Target, a Sel1 repeat family protein from Turicimonas: MQNPLLSLLFLSCFAFSVSHASTGDEAVAKHREGKFEEAEQIAKQACENNDAKGCFYLGFKLQQESKPEESNKYYEKACGLNFAVGCLSLANNYRQGLGVNRDPEVSIRFYQRACDLGETLACSHLRK

Starting design, a 64-residue minibinder: QEEEEEDEAEIQFMEKQAEAIKEEDDDDDKLFLKEQLKQYVEFMKIRNPELKEQAEKIFESVLN

Predicted starting complex, target first:
């Protein structure tokens, strides 16, 4: 007596594979939704584990959502973790007063740090 | 197929921004546009790693 019947029962659980009748439209919608949420969740976990790129991702998302004060907290963390583009973004926001009080002297310090980290666009601000 | 069309649209957006940078005559406006594109490229490399090389190539086309 024998376990091949249990294997067949597990194979019939592949009915969700057979309900692969999901049309192209359903597959695209599911993929699109999972793609954005997955990336955001991955970035959040990465930032909590001190991955600078995850922090930058969250900062940029918040900026696109018109939440510059929260965005700057994540840019600051990305910058402190030596991600040059995080420093560049924060410097730009201090120069313009986006989500922080405008402060050109603080901005220059963040441009200097971004430049030192290899972001040559930031170096252009230091000649001013 | 649908994913490929979205990827192509994202590449076209970055290419359009790069063309706008090349056409801009004001050095300060050029720098601003380059910085905006750099931020977007770094975001896209994280969100869509398959486009990493193409995004970097597009950005390099506006560096001198």
């Amino acid at each position: 007596m024998q376990n091949p019947l249990l294997s067949l029962l597990f194979l019939s659980c592949f009915a969700f594979s057979v309900s692969h009748a999901s049309t192209g439209d359903e597959a695209v919608a599911k993929h699109r939704e999972g793609k954005f949420e997955e990336a955001e969740q991955i970035a959040k976990q990465a930032c909590e584990n001190n991955d600078a790129k995850g922090c930058f991702y969250l900062g940029f998302k918040l900026q696109q959502e018109s939440k510059p004060e929260e965005s700057n907290k994540y840019y600051e963390k990305a910058c402190g973790l030596n991600f040059a583009v995080g420093c560049l973004s924060l410097a730009n926001n201090y120069r313009q007063g986006l989500g922080v009080n405008r402060d050109p002297e603080v901005s220059i310090r963040f441009y200097q740090r971004a430049c030192d980290l290899g972001e040559t666009l930031a170096c252009s601000h230091l000649r001013k | 197929q649908e994913e490929e069309e979205e990827d192509e649209a994202e590449i076209q957006f970055m290419e359009k921004q790069a063309e706008a940078i090349k056409e801009e005559d004001d050095d300060d406006d050029k720098l601003f546009l380059k910085e905006q594109l750099k931020q977007y490229v770094e975001f896209m490399k994280i969100r869509n790693p398959e486009l990493k090389e193409q995004a970097e190539k597009i950005f390099e086309s506006v560096l001198n």

The site is mostly helical. The target offers an aromatic patch at F56, Y57 and F60, an aliphatic stretch at V85, L88 and L121, and polar neighbours including N92, R95, E119 and H125. The binder's second helix lies across these, while its first reaches target V28, H31 and R32.

All structures and effects on binding here are a model's predictions, and none has been measured. Each candidate is compared with the parent, the best design so far, and its edits carry forward only if it replaces that parent. Edits always refer to the binder.

## Candidate 1

With E35R/E42Y, computed binding goes down sharply. In the parent, E35 hydrogen-bonds to target N92 and H125, and E42 rests against target F56, F83 and V85. Reversing one charge and adding a ring may disrupt both spots, but the candidate has no reliable pose to confirm this.

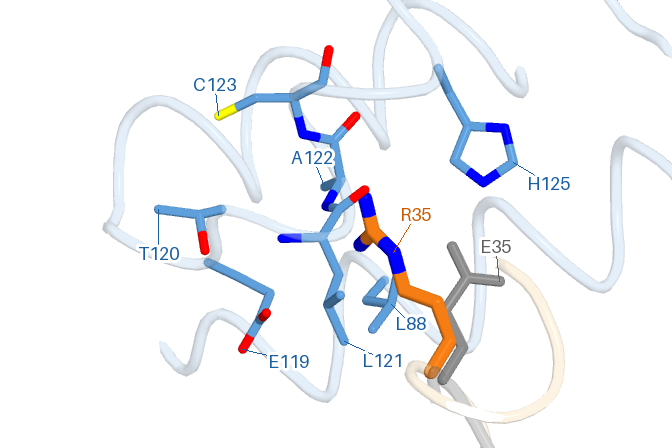
E35R overlaid on the parent's pose near target L88, L121 and H125, with the old side chain gray, the new one orange and target residues blue. In every panel, a dashed line is a polar contact in that particular model; the description keeps to bonds found in a majority of the models.

## Candidate 2

E6I/Q39H sends computed binding far down. H39 keeps the hydrogen bond to target S89 and adds contact with target F56, V85 and L88. However, I6 cannot form the salt bridge E6 made with target R32, and binder Y40 leaves target F60. Those losses may outweigh the extra packing.

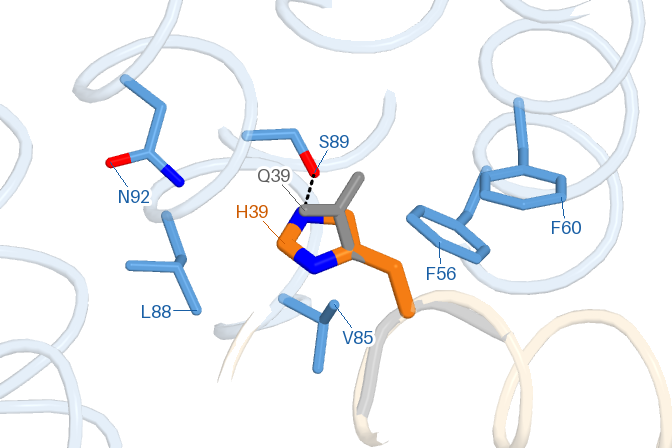
Q39H among target F56, F60, L88 and S89, with the parent overlaid on the new pose.

## Candidate 3

For E3M/E42V, computed binding drops steeply. Two acids become hydrophobic: E3, which touched target H31, and E42, beside target F56, F83 and V85. Valine looks plausible there, but the model cannot place this binder with confidence, leaving the cause open.

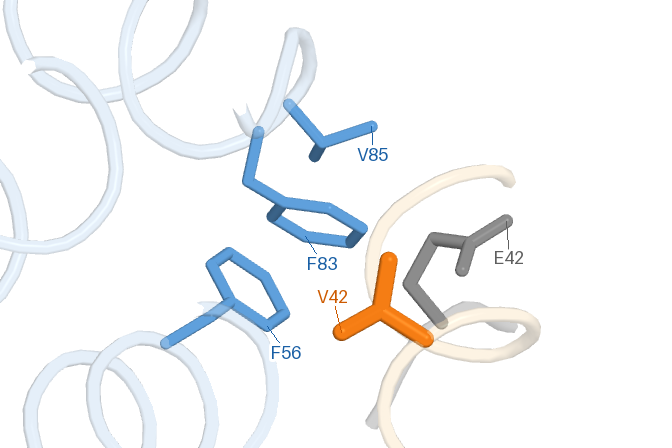
E42V overlaid on the parent's pose beside target F56, F83 and V85.

## Candidate 4

K34E/E35R/L63Q takes computed binding down a long way. The binder docks differently, with positions 34 and 63 off target L121 and R35 against target F60 and Q64. Both candidates carrying R35 fare badly, suggesting that a long cation suits the area around target H125 poorly.

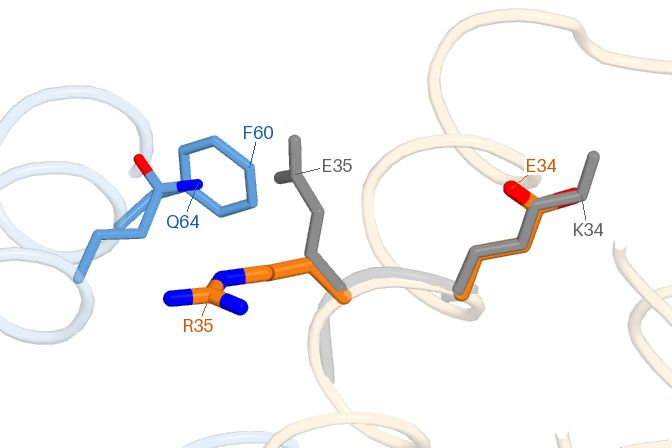
E35R and K34E with target F60 and Q64, the parent overlaid on the new pose.

## Candidate 5

Computed binding goes down heavily with E2L/L31W. L31 nestled against target L121, S124 and H125, whereas W31 lands by target V28, H31, R32 and F60 in another pose. Position 2 loses target V28. Tryptophan may be too bulky for the leucine's place.

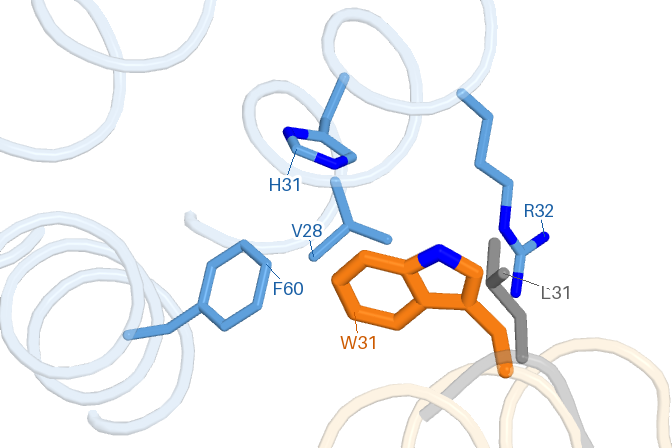
L31W near target V28, H31, R32 and F60, with the parent overlaid on the new pose.

## Candidate 6

E6I/F32L/I46L brings a large fall in computed binding, and no dependable pose. I6 again removes the acid that paired with target R32. The other edits shrink a side chain grazing target Q96 and reshape one lying on target K53 and Y57, so the loss has several possible sources.

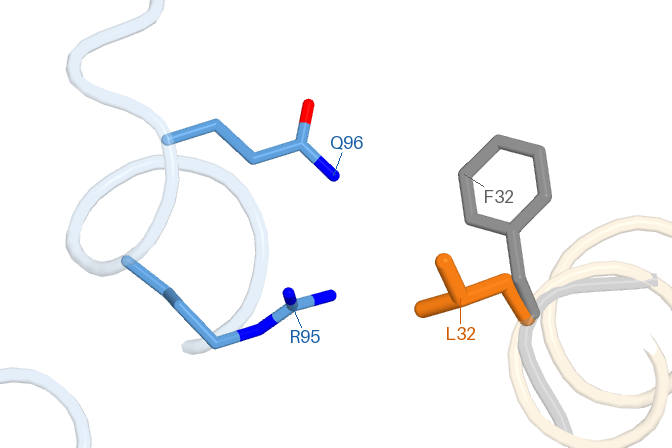
F32L overlaid on the parent's pose near target R95 and Q96.

## Candidate 7

Under E2Q/E35Q, computed binding goes far down. The amides are nearly the size of the acids they replace, beside target V28 and H125 respectively. Losing negative charge may matter, though the placement is too uncertain to show how.

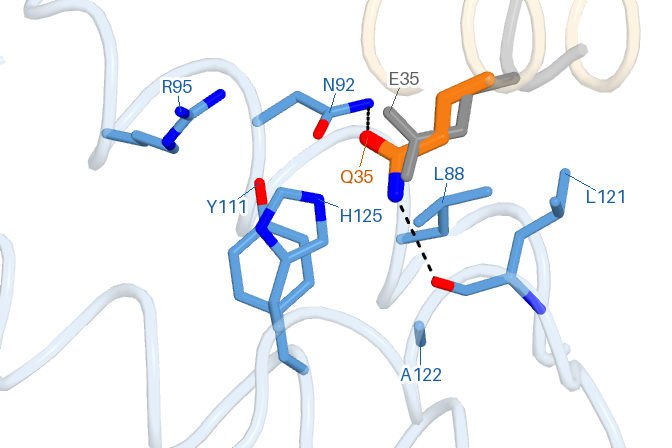
E35Q with target L88, N92, R95, L121 and H125.

## Candidate 8

E2Q/L31D/R47Y lowers computed binding greatly, leaving the docking unresolved. Aspartate puts a charge where L31 covered target L121, which is probably costly. The accompanying edits, at contacts with target V28 and F36, could also contribute.

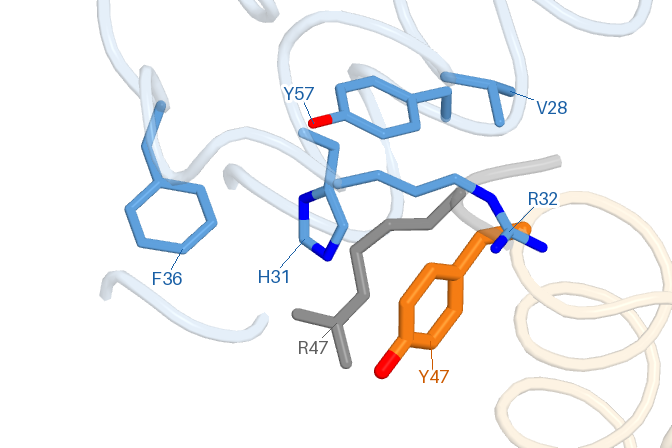
R47Y with target V28, H31, R32, F36 and Y57.

## Candidate 9

With F43L/I46L, computed binding falls sharply. The parent's F43 spans target Y57, F60 and K61, and I46 adjoins target K53 and Y57. No trustworthy pose emerges, but since both replacements are hydrophobic, shape or aromatic character seems to matter here.

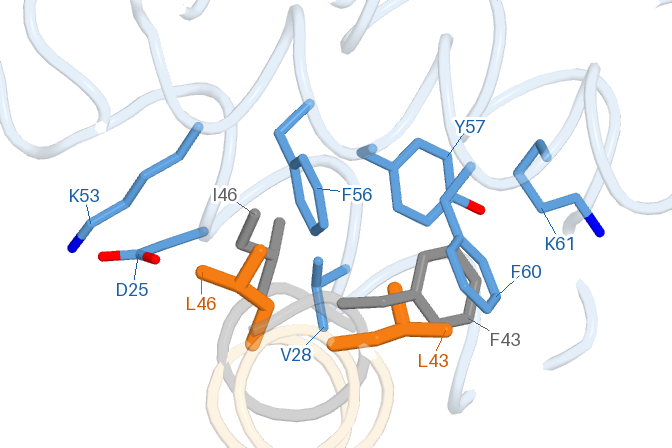
F43L and I46L with target K53, F56, Y57, F60 and K61.

## Candidate 10

I46R/R47L/N48Q drives computed binding far down, without a settled pose. R46 brings positive charge toward target K53, a possible repulsion. The other edits alter a contact with target F36 and a loop residue skimming target K35, and their effects cannot be separated.

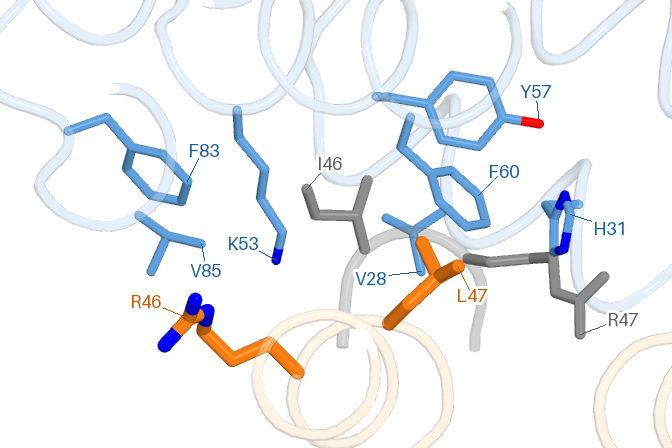
R47L and I46R with target V28, H31, K53 and Y57.

## Candidate 11

Computed binding drops markedly for E3Y/Q39Y/R47M. The edited residues met target H31, F60 and S89, and F36, respectively. Like histidine earlier, tyrosine may crowd position 39, though the uncertain docking cannot confirm it.

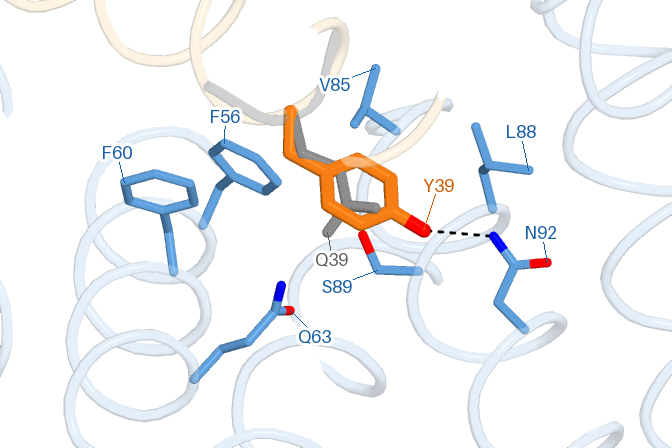
Q39Y with target F56, F60, V85, L88 and S89.

## Candidate 12

E3D/R47Q/F59L also takes computed binding steeply down. Each edit shortens a contacting side chain, at target H31, F36 and L121 respectively. Reduced reach is a possible cause, but there is no credible pose to inspect.

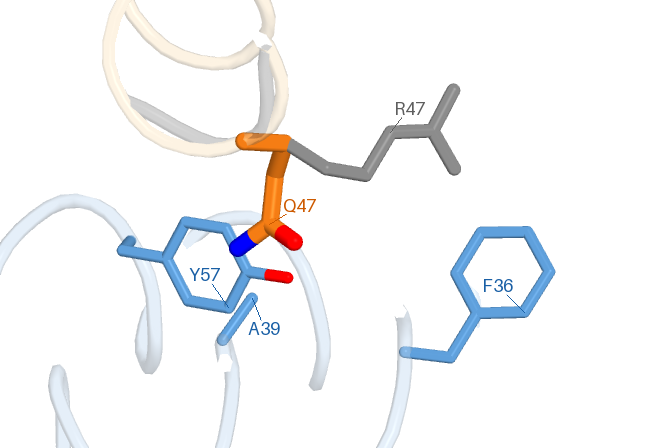
R47Q overlaid on the parent's pose near target F36, A39 and Y57.

## Candidate 13

With Q39S/Y40W, computed binding goes down. S39 still touches target F60 but loses target S89, while W40 adds target F14. Binder D28 and F43 also lose target K128 and K61, respectively. Serine may be too small to fill its place.

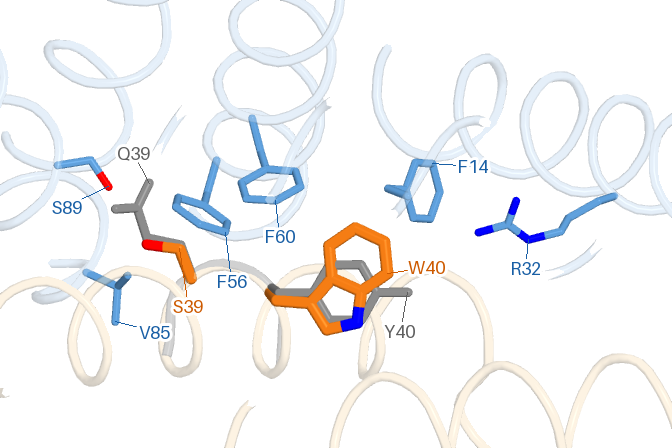
Q39S and Y40W with target F14, F60 and S89, the parent overlaid on the new pose.

## Candidate 14

E3Q/D28W/K34Y lowers computed binding. The binder adopts another pose, where W28 meets target V28 and the salt bridge to target K128 is gone. Positions 3 and 34 lose their hold on target H31 and L121, and the new contact apparently fails to compensate.

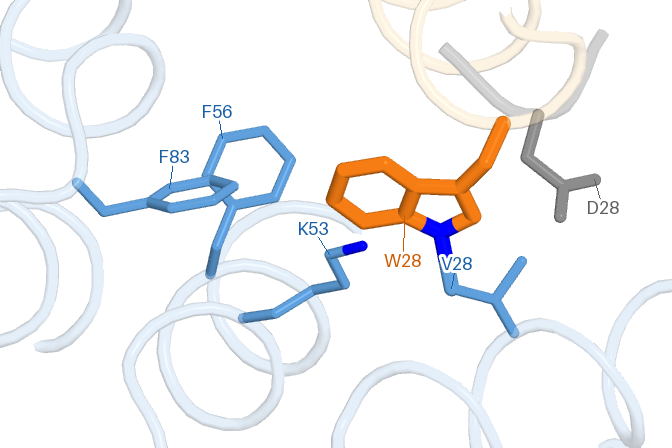
D28W with target V28, K53, F56 and F83, the parent overlaid on the new pose.

## Candidate 15

With Y40R/R47I, computed binding goes up, making this the parent. R40 stays on target F60 and adds a hydrogen bond to target Q64. Position 47 moves from target F36 to H31 and Y57, whose rings plausibly suit a compact hydrophobe.

The pose shifts as well. Binder K38 gains target L88 and binder Q39 bonds to target Q63, while the salt bridge to target K128 and the hydrogen bond to target N92 lapse. Neither edit can take sole credit.

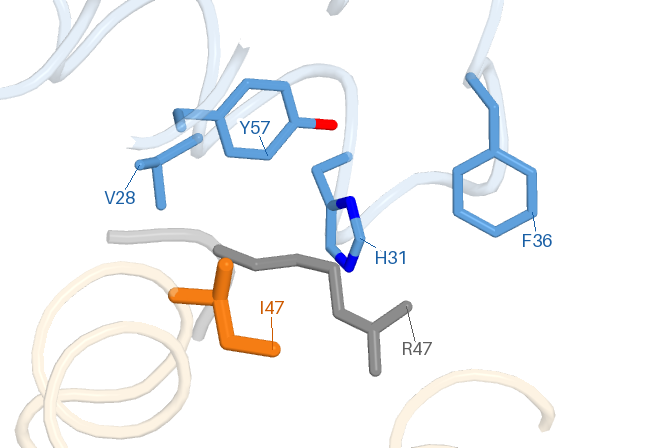
R47I with target V28, H31, F36 and Y57.

## Candidate 16

E35S/Q39I raises computed binding and becomes the parent. S35 keeps the hydrogen bond to target H125 but gives up some packing and the salt bridge to target R95 that E35 had in the shifted pose. I39 trades hydrogen bonds for hydrophobic contact across target F56, F60, V85 and L88.

Binder F32 now settles on target N92 and R95, perhaps using room freed by serine, while binder R40 loses its bond to target Q64. Evidently position 35 need not be acidic in this setting.

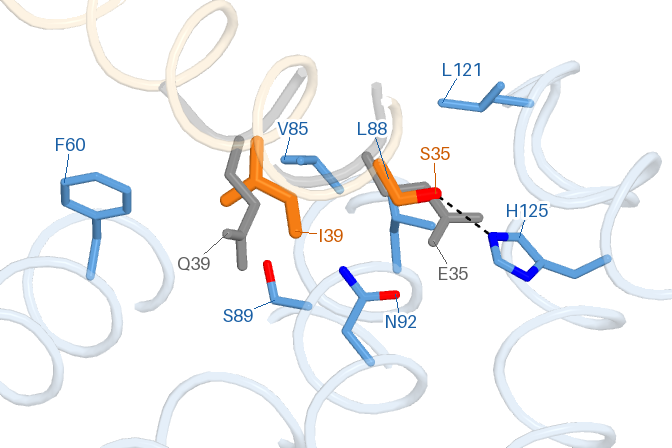
Q39I and E35S with target F60, V85, L88, S89 and H125.

## Candidate 17

Computed binding goes up with Q1S/D29E/I39T, and all three edits carry forward. Position 1 makes no lasting target contact before or after. E29, one carbon longer than aspartate, forms a new salt bridge with target R95.

T39 keeps a branched shape against target V85, L88 and S89 but leaves target F56 and F60. Binder S35 gains a backbone hydrogen bond to target N92, and binder E3 loses a salt bridge to target R32. The new polar links may explain the gain.

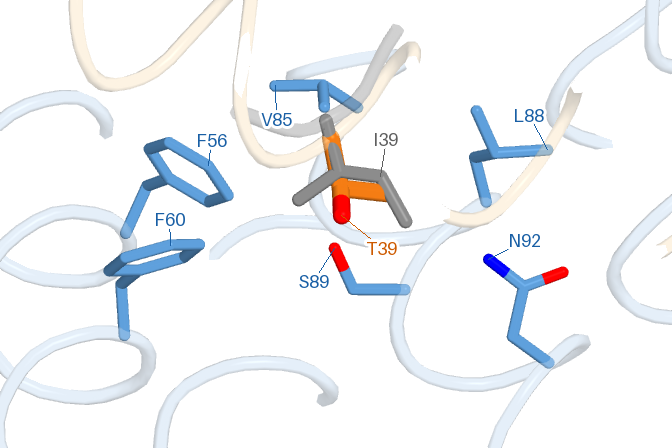
I39T with target F56, F60, V85, L88 and S89.

## Candidate 18

K34A/E42T leaves computed binding about level, so the parent stays. A34 still touches target L121, and T42 adds target F56 and F83 to its contact with target V85. Binder T39 shifts toward the target's aromatic patch, and binder E29 loses target R95. Gains and losses may cancel.

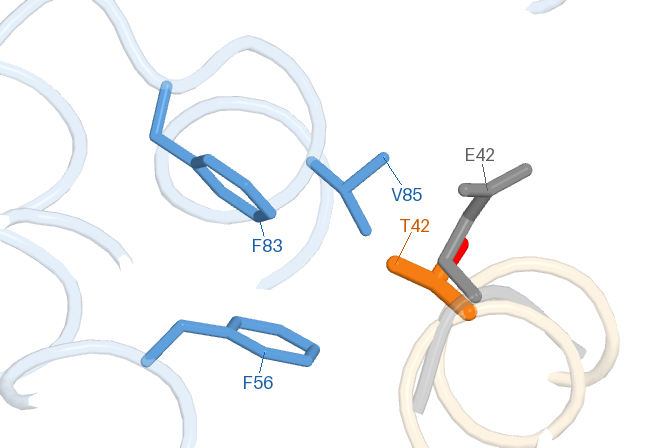
E42T with target F56, F83 and V85.

## The resulting design

Candidate 17 is best overall, carrying Q1S/D29E/E35S/Q39T/Y40R/R47I. Its computed binding is far above the start's, and its interface is predicted with confidence.

Final sequence: SEEEEEDEAEIQFMEKQAEAIKEEDDDDEKLFLKSQLKTRVEFMKIINPELKEQAEKIFESVLN

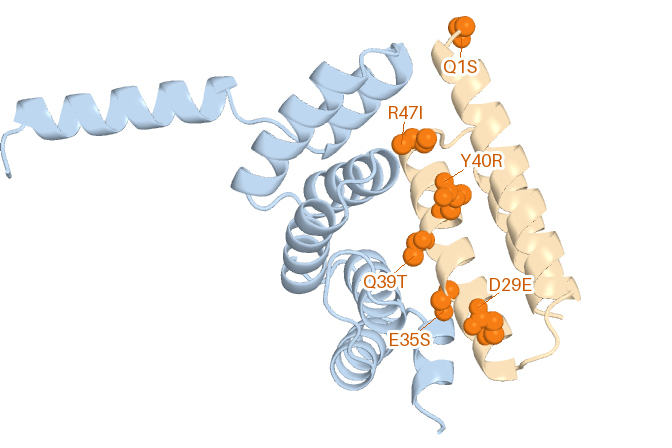
The whole final complex, with the target pale blue, the binder pale orange and side chains that differ from the start as orange spheres.

## What this target wants

The predictions favor a second helix with well-fitted hydrophobic side chains: L31 on target L121, F32 along target N92 and R95, F43 and I46 on the aromatic patch, and I47 against target H31 and Y57. Between them, they favor serine at 35 to bond with target H125, a compact branched threonine or isoleucine at 39 beside target V85 and L88, and arginine at 40 over target F60.

Complementary charges surround this core. Binder E6, D7, D28 and E29 pair with target K61, R32, K128 and R95, respectively, and binder K38 pairs with target E119. Positions 34 and 42 tolerate alanine and threonine together.

The predictions argue against tryptophan or aspartate at 31, arginine or glutamine at 35, rings at 39, isoleucine at 6, and leucine at 43 or 46. These edits all came in combinations and on the starting design, so each individual preference remains an inference.